Reshaping an antibody Fv against an HMA domain

A glutamate on a loop of the target lies where both antibody chains meet it, with a leucine on one side and an arginine on the other. The target is an HMA domain-containing protein from Actinomycetota. Every structure and outcome here comes from computation, and none has been measured.

Target sequence: MEMTLETTLKITGMHCQSCAQRLSQRLERRDGVIKADVDVAGTAKVRYDENRVNAEQLGQVVCTAGFELV

Starting Fv: VH: QVQLVQSGAEVKKPGSSVKVSCRASGGTSSNYTISWVRQAPGQGLEWMGGIFIPYGTAHYAQKFQGRVTITADASTSTAYMELSSLRSEDTAVYYCARTDLYDPDDSEYHPKGFIYWGQGTLVTVSS VL: AIRMTQSPSSVSASVGDRVTITCRASQSISSLLAWYQQKPGKAPKLLIYSASYLESGVPSRFSGSGSGTDFTLTISSLQPEDFATYYCQQTFLAPRTFGPGTKVDIK

Predicted complex (target, then binder):
């Protein structure tokens, strides 16, 4: 049925809870993303369908939201 | 408008340490990263590491892990790079560079690279 | 770390020539690539960010293109002040690695 993976992205540039919430929403709007748990301290734990999105594309969402990958 | 001003040139002996400062002035945001980039004579640019100013969290290139320490003092808007166990191949100009981080609403942000650079600090390591 | 290469390592060209410099990443970096110009004794200057966006104050003869692993910087009509070394940099993932540089000499 679905081919789900989970990845944890390490992120710098978040300094408030609204930043983390907005990033979570941006990730979850991406086709193929099932759940994005973003911690303001610098992690995003993302569960996704590997047939619809890949980790590079998830990294792009982080960068275009104004943050940096580590 | 943003300026990065670095400490002056240094001459060091092998085995010693150097600490270079980078003071930021101007601008309206504290939401930025300071990176350190070096350039040996006649060579290219080499990213050493960076620090996210609001949290003071630093990241390093693996080549420099264990020899470089990057810190910041928010009260003086100054970042520091300390390189230990110096050798002659560490002779280089050391730059600080700034990346401003941006949190747009629903519009797509296009990350900018290093817009602001310090003037460079020559560190010469000779016996 | 993501390795960056550039081609050519150097080029000699005349005023008015079109100059193209290529940059290649060892893995996909999306469009997260910057281009810098550096003149002797000076800090690098940002020209292009996110592969194709021209930084404020940079002449329109400079342009960038590409995504994934292959990127180009183009100078449409070389000017005397364009004598410099040009560097690409991936801005996708720390460490934010640079290419080795391309030196452009004016004949």
């Amino acid at each position: 049925m679905e081919m789900t993976l989970e990845t944890t992205l390490k992120i710098t540039g978040m300094h408030c809870q609204s930043c983390a919430q907005r990033l979570s929403q941006r990730l979850e709007r991406r086709d193929g993303v099932i759940k994005a748990d973003v911690d303001v301290a610098g992690t995003a734990k993302v569960r996704y369908d590997e047939n619809r999105v890949n980790a590079e594309q998830l990294g792009q969402v982080v960068c275009t939201a104004g943050f940096e990958l580590v | 408008q943003v300026q990065l001003v670095q400490s002056g040139a240094e001459v060091k002996k092998p085995g010693s340490s150097v600490k270079v400062s980078c003071r930021a002035s101007g601008g309206t945001s504290s939401n930025y990263t300071i990176s350190w980039v070096r350039q040996a004579p006649g060579q290219g640019l080499e990213w050493m590491g960076g620090i996210f100013i609001p949290y003071g969290t630093a990241h390093y290139a693996q080549k420099f892990q264990g020899r470089v320490t990057i810190t910041a003092d928010a009260s003086t808007s100054t970042a520091y790079m300390e390189l230990s166990s110096l050798r002659s191949e560490d002779t280089a100009v050391y730059y600080c560079a700034r990346t401003d981080l941006y949190d747009p609403d629903d519009s797509e942000y296009h990350p900018k690279g290093f817009i602001y650079w310090g003037q460079g600090t020559l560190v010469t390591v000779s016996s | 770390a993501i390795r960056m290469t550039q081609s050519p390592s150097s080029v000699s060209a005349s005023v008015g020539d079109r100059v193209t410099i290529t940059c290649r990443a060892s893995q996909s970096i999306s469009s997260l690539l910057a281009w810098y110009q550096q003149k002797p004794g000076k800090a690098p200057k940002l020209l292009i960010y996110s592969a194709s966006y021209l930084e404020s104050g940079v002449p329109s003869r400079f342009s960038g293109s590409g995504s994934g692993t292959d990127f180009t910087l183009t100078i449409s009509s070389l000017q005397p002040e364009d004598f410099a070394t040009y560097y690409c940099q991936q801005t996708f993932l720390a460490p934010r690695t640079f290419g080795p540089g391309t030196k452009v000499d004016i004949k």

Numbering is sequential along each chain. Antibody residues are marked heavy or light, and all others belong to the target. That glutamate is Glu68, met by heavy Leu101 and light Arg96. Each variant is built on the current lead, initially the starting Fv, and compared with it.

Variant 1. Heavy N31H replaces an asparagine that grazes target Gly13 and His15, while heavy L101N replaces the leucine against Glu68. The variant ranks worse, and no reliable pose emerges. Losing nonpolar contact with the glutamate's side chain may matter, but the two replacements cannot be separated.

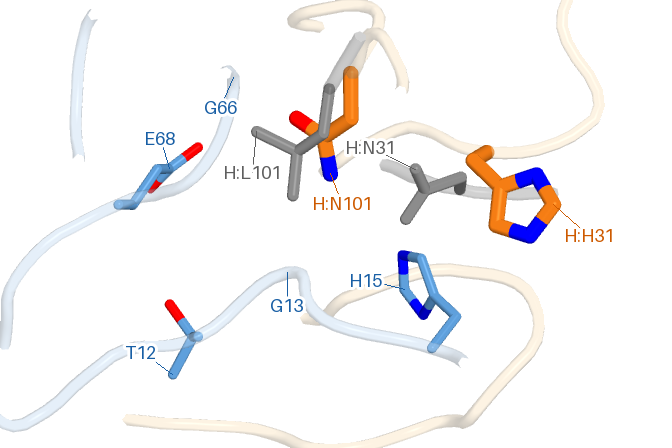
Heavy L101N and N31H near target Gly13, His15 and Glu68, with old side chains gray, new ones orange and target residues blue. Dashes in these pictures mark polar contacts in a single prediction; the text follows the consensus of the predictions, so the two can differ.

Variant 2. Heavy F52L changes a ring resting on target Gly13 and Met14, and heavy L101S again alters the Glu68 contact. The predicted loss is large. The complex cannot be modelled confidently, perhaps because two hydrophobic contacts shrink at once.

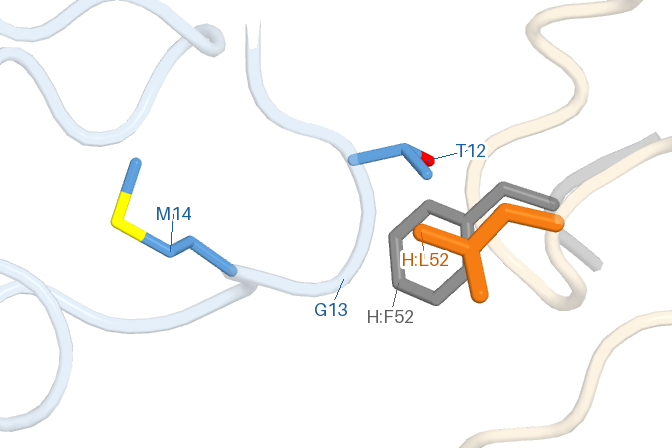
Heavy F52L, laid onto the earlier pose, beside target Thr12, Gly13 and Met14.

Variant 3. Heavy Y109L is paired with light L32S. The tyrosine lies against target Gly66 and forms a backbone hydrogen bond with Thr64, while the leucine covers Cys63. The pair ranks far worse, with no dependable pose. Both replacements plausibly reduce coverage of this helix end.

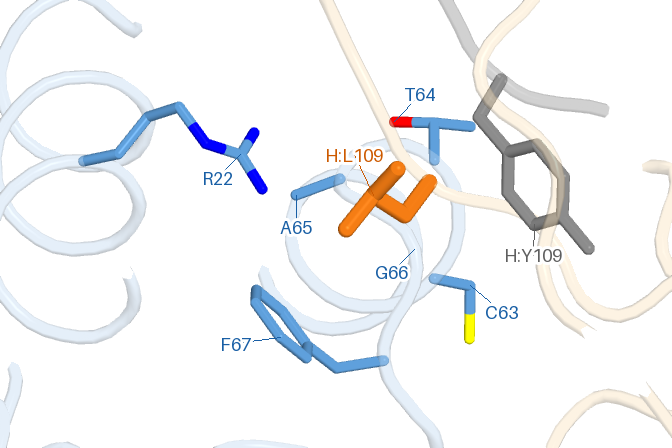
Heavy Y109L, laid onto the earlier pose, near target Cys63, Thr64 and Gly66.

Variant 4. Light S30F replaces a CDR-L1 serine that hydrogen-bonds to target Gln60 and, through its backbone, to Glu56. The predicted effect is positive, and this becomes the current lead. The ring spreads across Glu56, Gln57 and Gln60, whose side-chain carbons probably offer a useful packing surface despite their polar tips. Elsewhere, heavy Asn31 gains hydrogen bonds to Gly13 and His15, while heavy Tyr109 loses its bond to Thr64.

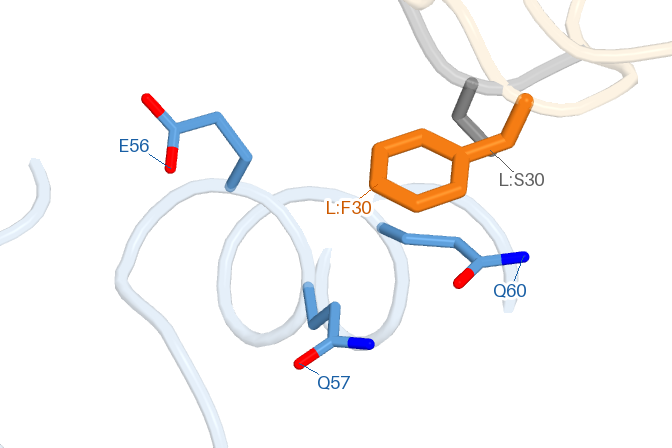
Light S30F beside target Glu56, Gln57 and Gln60.

Variant 5. Heavy N31W replaces the asparagine now bonded to target His15 and the Gly13 backbone. It ranks far worse. The pose shifts, the tryptophan bonds to the Thr64 backbone instead, and heavy Phe52 leaves His15. The indole is probably too bulky to take over the small amide's role.

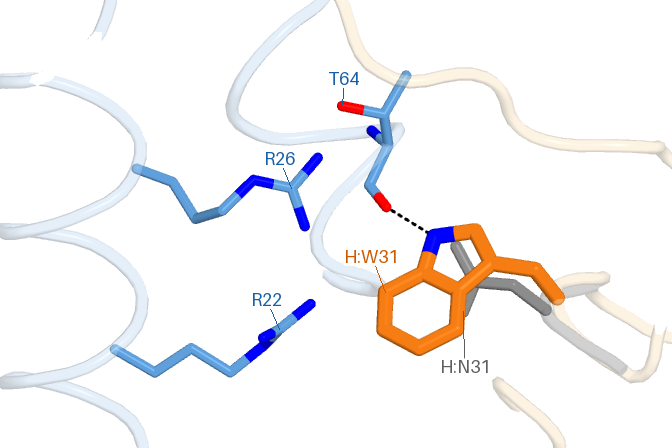
Heavy N31W near target Arg22, Arg26 and Thr64, with the old binder laid onto the new pose.

Variant 6. Light F30D replaces the ring across target Glu56, Gln57 and Gln60, and light L32V shortens the residue on Cys63. A large predicted loss follows, and the pose is uncertain. Aspartate could be repelled by Glu56, though the valine may also contribute.

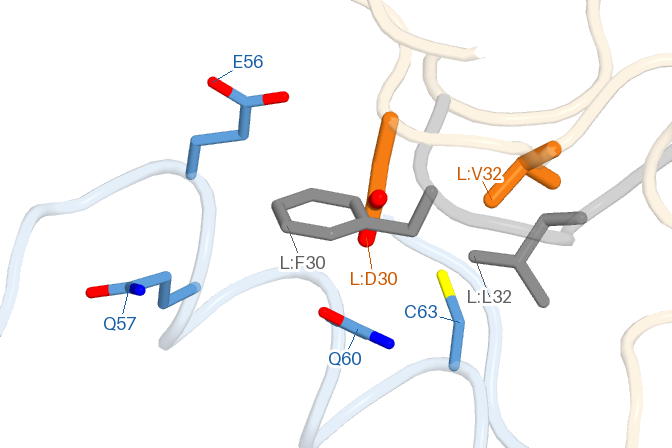
Light F30D and L32V beside target Glu56, Gln57, Gln60 and Cys63.

Variant 7. Light F30G removes that same ring, while light F92Y adds a hydroxyl to the one contacting target Gly59, Cys63 and Leu69. The predicted effect is strongly negative. Glycine offers only a backbone bond to Glu56, the tyrosine touches Glu56, Gly59 and Leu69 but not Cys63, and heavy Asn31 loses its hydrogen bonds. Reduced packing along the helix is a likely cause.

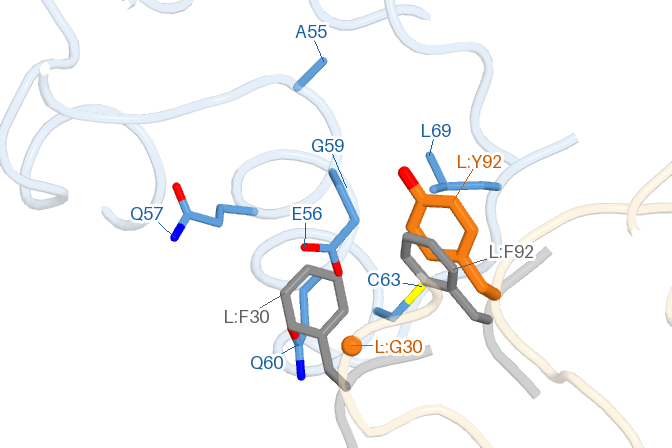
Light F92Y and F30G near target Glu56, Gln60, Cys63 and Leu69.

Variant 8. Heavy F52V alters the contact with target Gly13, Met14 and His15, and light L32V the one with Cys63. This combination ranks worse. In a different pose, the heavy valine meets Gly66 and the light valine meets Glu56, suggesting that the shorter side chains cannot hold the original arrangement.

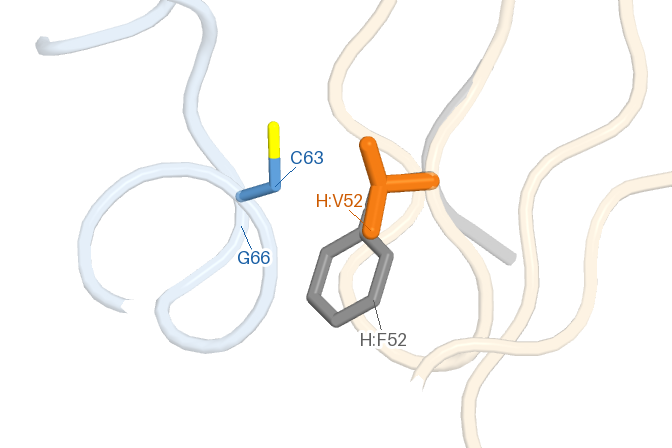
Heavy F52V near target Cys63 and Gly66, with the old binder laid onto the new pose.

Variant 9. Heavy F52L again replaces the ring on target Gly13, Met14 and His15. Light R96K accompanies it, replacing an arginine that packs and pairs with Glu68 and hydrogen-bonds to the Leu69 backbone. The result is a large predicted loss. Leucine misses Met14, lysine keeps only the salt bridge, and heavy Asn31 loses its contacts. Preserving hydrophobicity and charge seems insufficient here: lysine lacks the broad guanidinium group that can engage two partners.

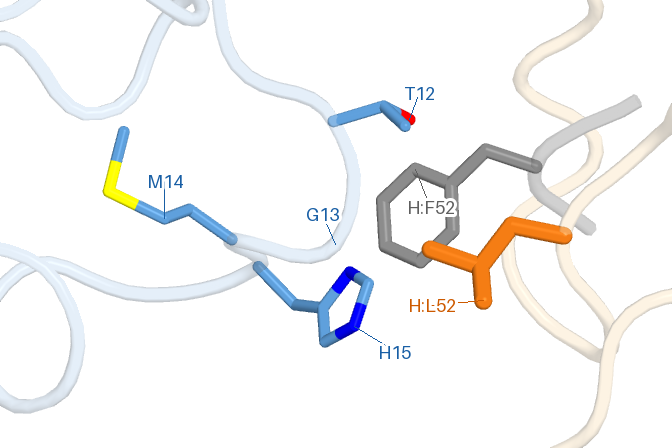
Heavy F52L beside target Thr12, Gly13, Met14 and His15.

Variant 10. Light F30I, alone, replaces the ring over target Glu56, Gln57 and Gln60. It ranks far worse and yields no trustworthy pose. Isoleucine is hydrophobic but branched, so shape probably matters at this position.

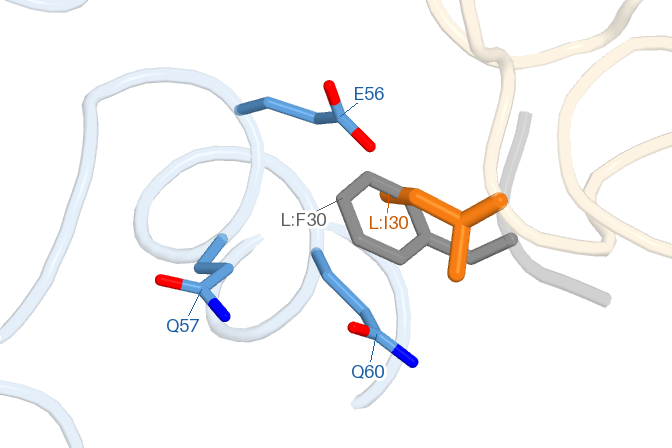
Light F30I beside target Glu56, Gln57 and Gln60.

Variant 11. Heavy Y109L changes the contact with target Gly66, and light L32R the contact with Cys63. The predicted effect is strongly negative, again without a reliable pose. A long, charged residue may fit poorly over the cysteine, but the tyrosine's removal could also be responsible.

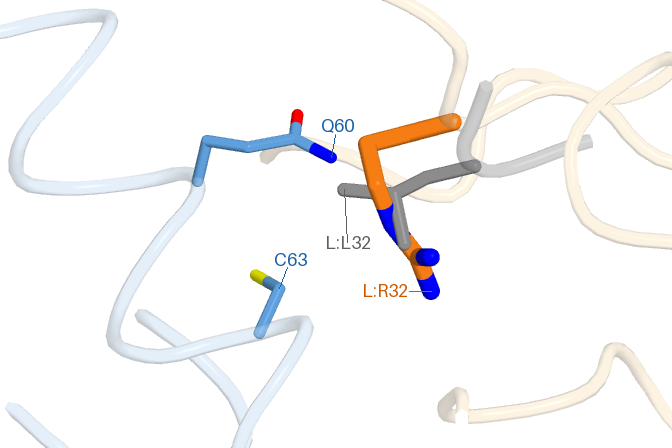
Light L32R beside target Gln60 and Cys63.

Variant 12. Heavy K112R changes a residue with no persistent target contact, and light L93R one that rests on target Leu69. The pair brings a predicted gain, and both join the current lead. Heavy Arg112 still has no steady contact, while light Arg93 keeps the Leu69 packing, presumably through its long carbon chain. The contacts do not explain the gain.

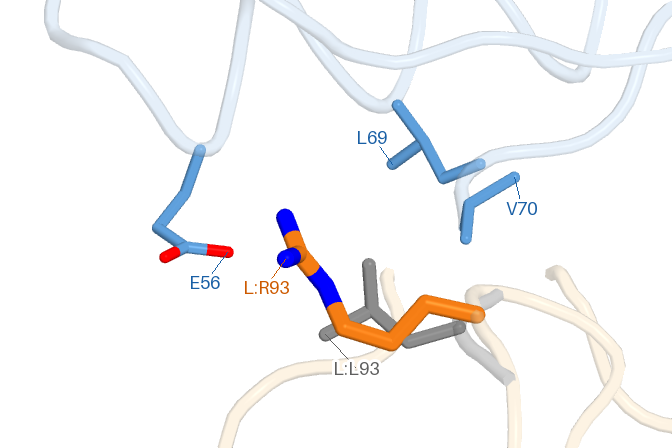
Light L93R near target Glu56, Leu69 and Val70.

Variant 13. Heavy Y109G removes the ring on target Gly66, while light F92W enlarges the one touching Glu56, Gly59, Cys63 and Leu69. The variant ranks far worse and adopts a different pose. Glycine makes no lasting contact, and tryptophan keeps all those partners except Cys63. Either lost packing or added bulk could have moved the Fv.

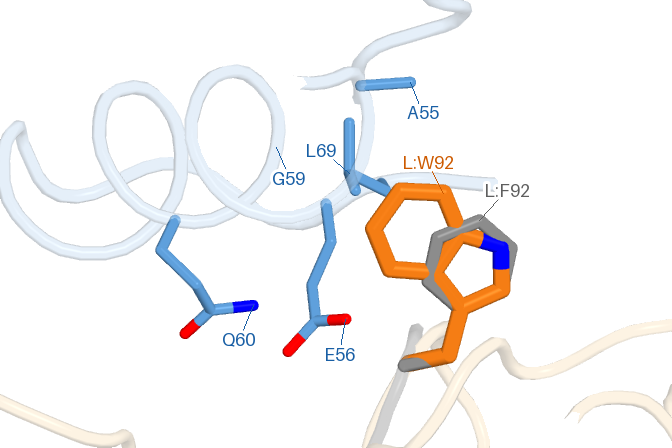
Light F92W near target Glu56, Gly59 and Leu69, with the old binder laid onto the new pose.

Variant 14. Light F30Y adds just a hydroxyl to the ring on target Glu56, Gln57 and Gln60. The predicted loss is large. Tyrosine touches only Glu56, light Phe92 loses Glu56 and Gly59, and heavy Leu101 leaves Glu68. The hydroxyl may prevent the ring from settling as phenylalanine does, disturbing other contacts in turn.

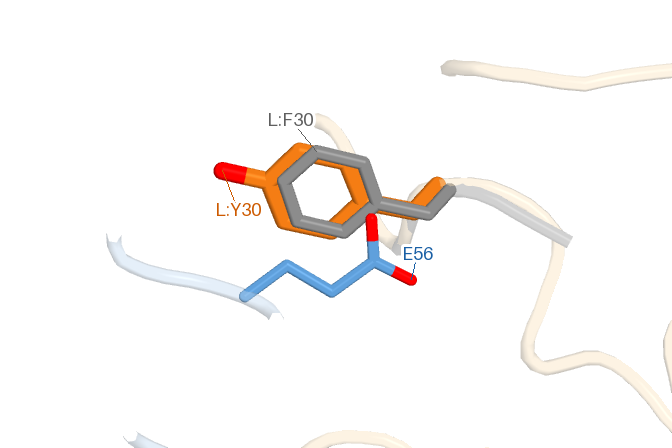
Light F30Y beside target Glu56, with the old binder laid onto the new pose.

Variant 15. Heavy T33I replaces a threonine that only brushes target Glu68, and heavy Y55S a tyrosine lying against His15. This variant ranks better and becomes the current lead. Isoleucine packs against Glu68, as light Arg96 now does again, and light Arg93 reaches Val70. Serine makes no steady contact. Closer packing around the glutamate is a plausible reason, although neither replacement is tested alone.

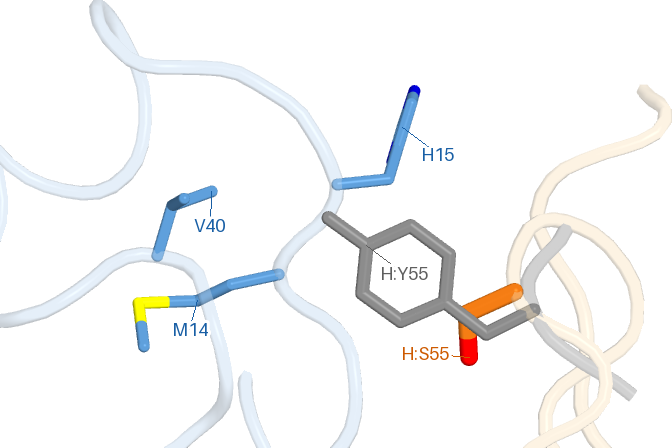
Heavy Y55S near target Met14, His15 and Val40.

Variant 16. Heavy D103T replaces an aspartate salt-bridged to target Arg22, and heavy D106W one that grazes Arg26. The predicted effect is neutral, so the lead stays. Each new residue only skims its arginine, and light Arg93 loses Val70. The salt bridge may contribute little, unless the tryptophan offsets its loss.

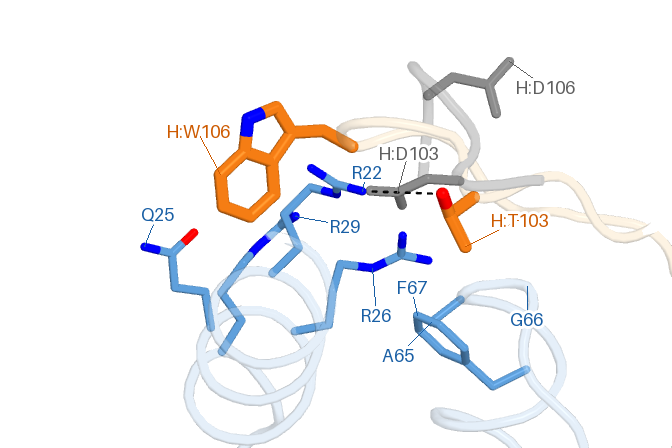
Heavy D103T and D106W near target Arg22, Arg26 and Arg29.

The best design overall is variant 15, which carries heavy T33I, Y55S and K112R with light S30F and L93R. It ranks far better than the starting Fv, and its interface is predicted with confidence.

Final Fv: VH: QVQLVQSGAEVKKPGSSVKVSCRASGGTSSNYIISWVRQAPGQGLEWMGGIFIPSGTAHYAQKFQGRVTITADASTSTAYMELSSLRSEDTAVYYCARTDLYDPDDSEYHPRGFIYWGQGTLVTVSS VL: AIRMTQSPSSVSASVGDRVTITCRASQSIFSLLAWYQQKPGKAPKLLIYSASYLESGVPSRFSGSGSGTDFTLTISSLQPEDFATYYCQQTFRAPRTFGPGTKVDIK

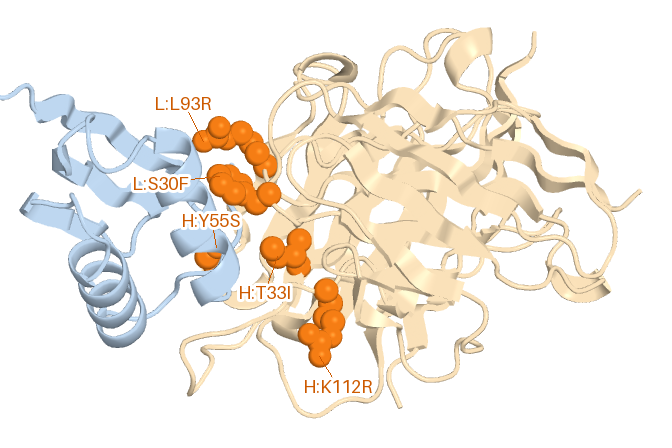
The final complex, with the target pale blue, the binder pale orange and side chains that differ from the start as orange spheres.

The predictions favor a binder that surrounds target Glu68, with nonpolar heavy Ile33 and Leu101 against it and light Arg96 supplying both a salt bridge and a bond to the Leu69 backbone. Next to these, light Ala94 bonds backbone to backbone with Leu69, and light Arg93 lies along Leu69 and Val70.

Along the target helix from Glu56 to Cys63, the clearest preference is phenylalanine at light 30, where even isoleucine and tyrosine bring large predicted losses. The models also favor keeping light Leu32 and Phe92 over Cys63, heavy Tyr109 over Gly66, and heavy Phe52 on the Gly13 to His15 loop, though that evidence comes from paired replacements. They argue against shrinking these residues or placing tryptophan at heavy 31. The tyrosine at heavy 55 and the salt bridge to target Arg22 appear more dispensable.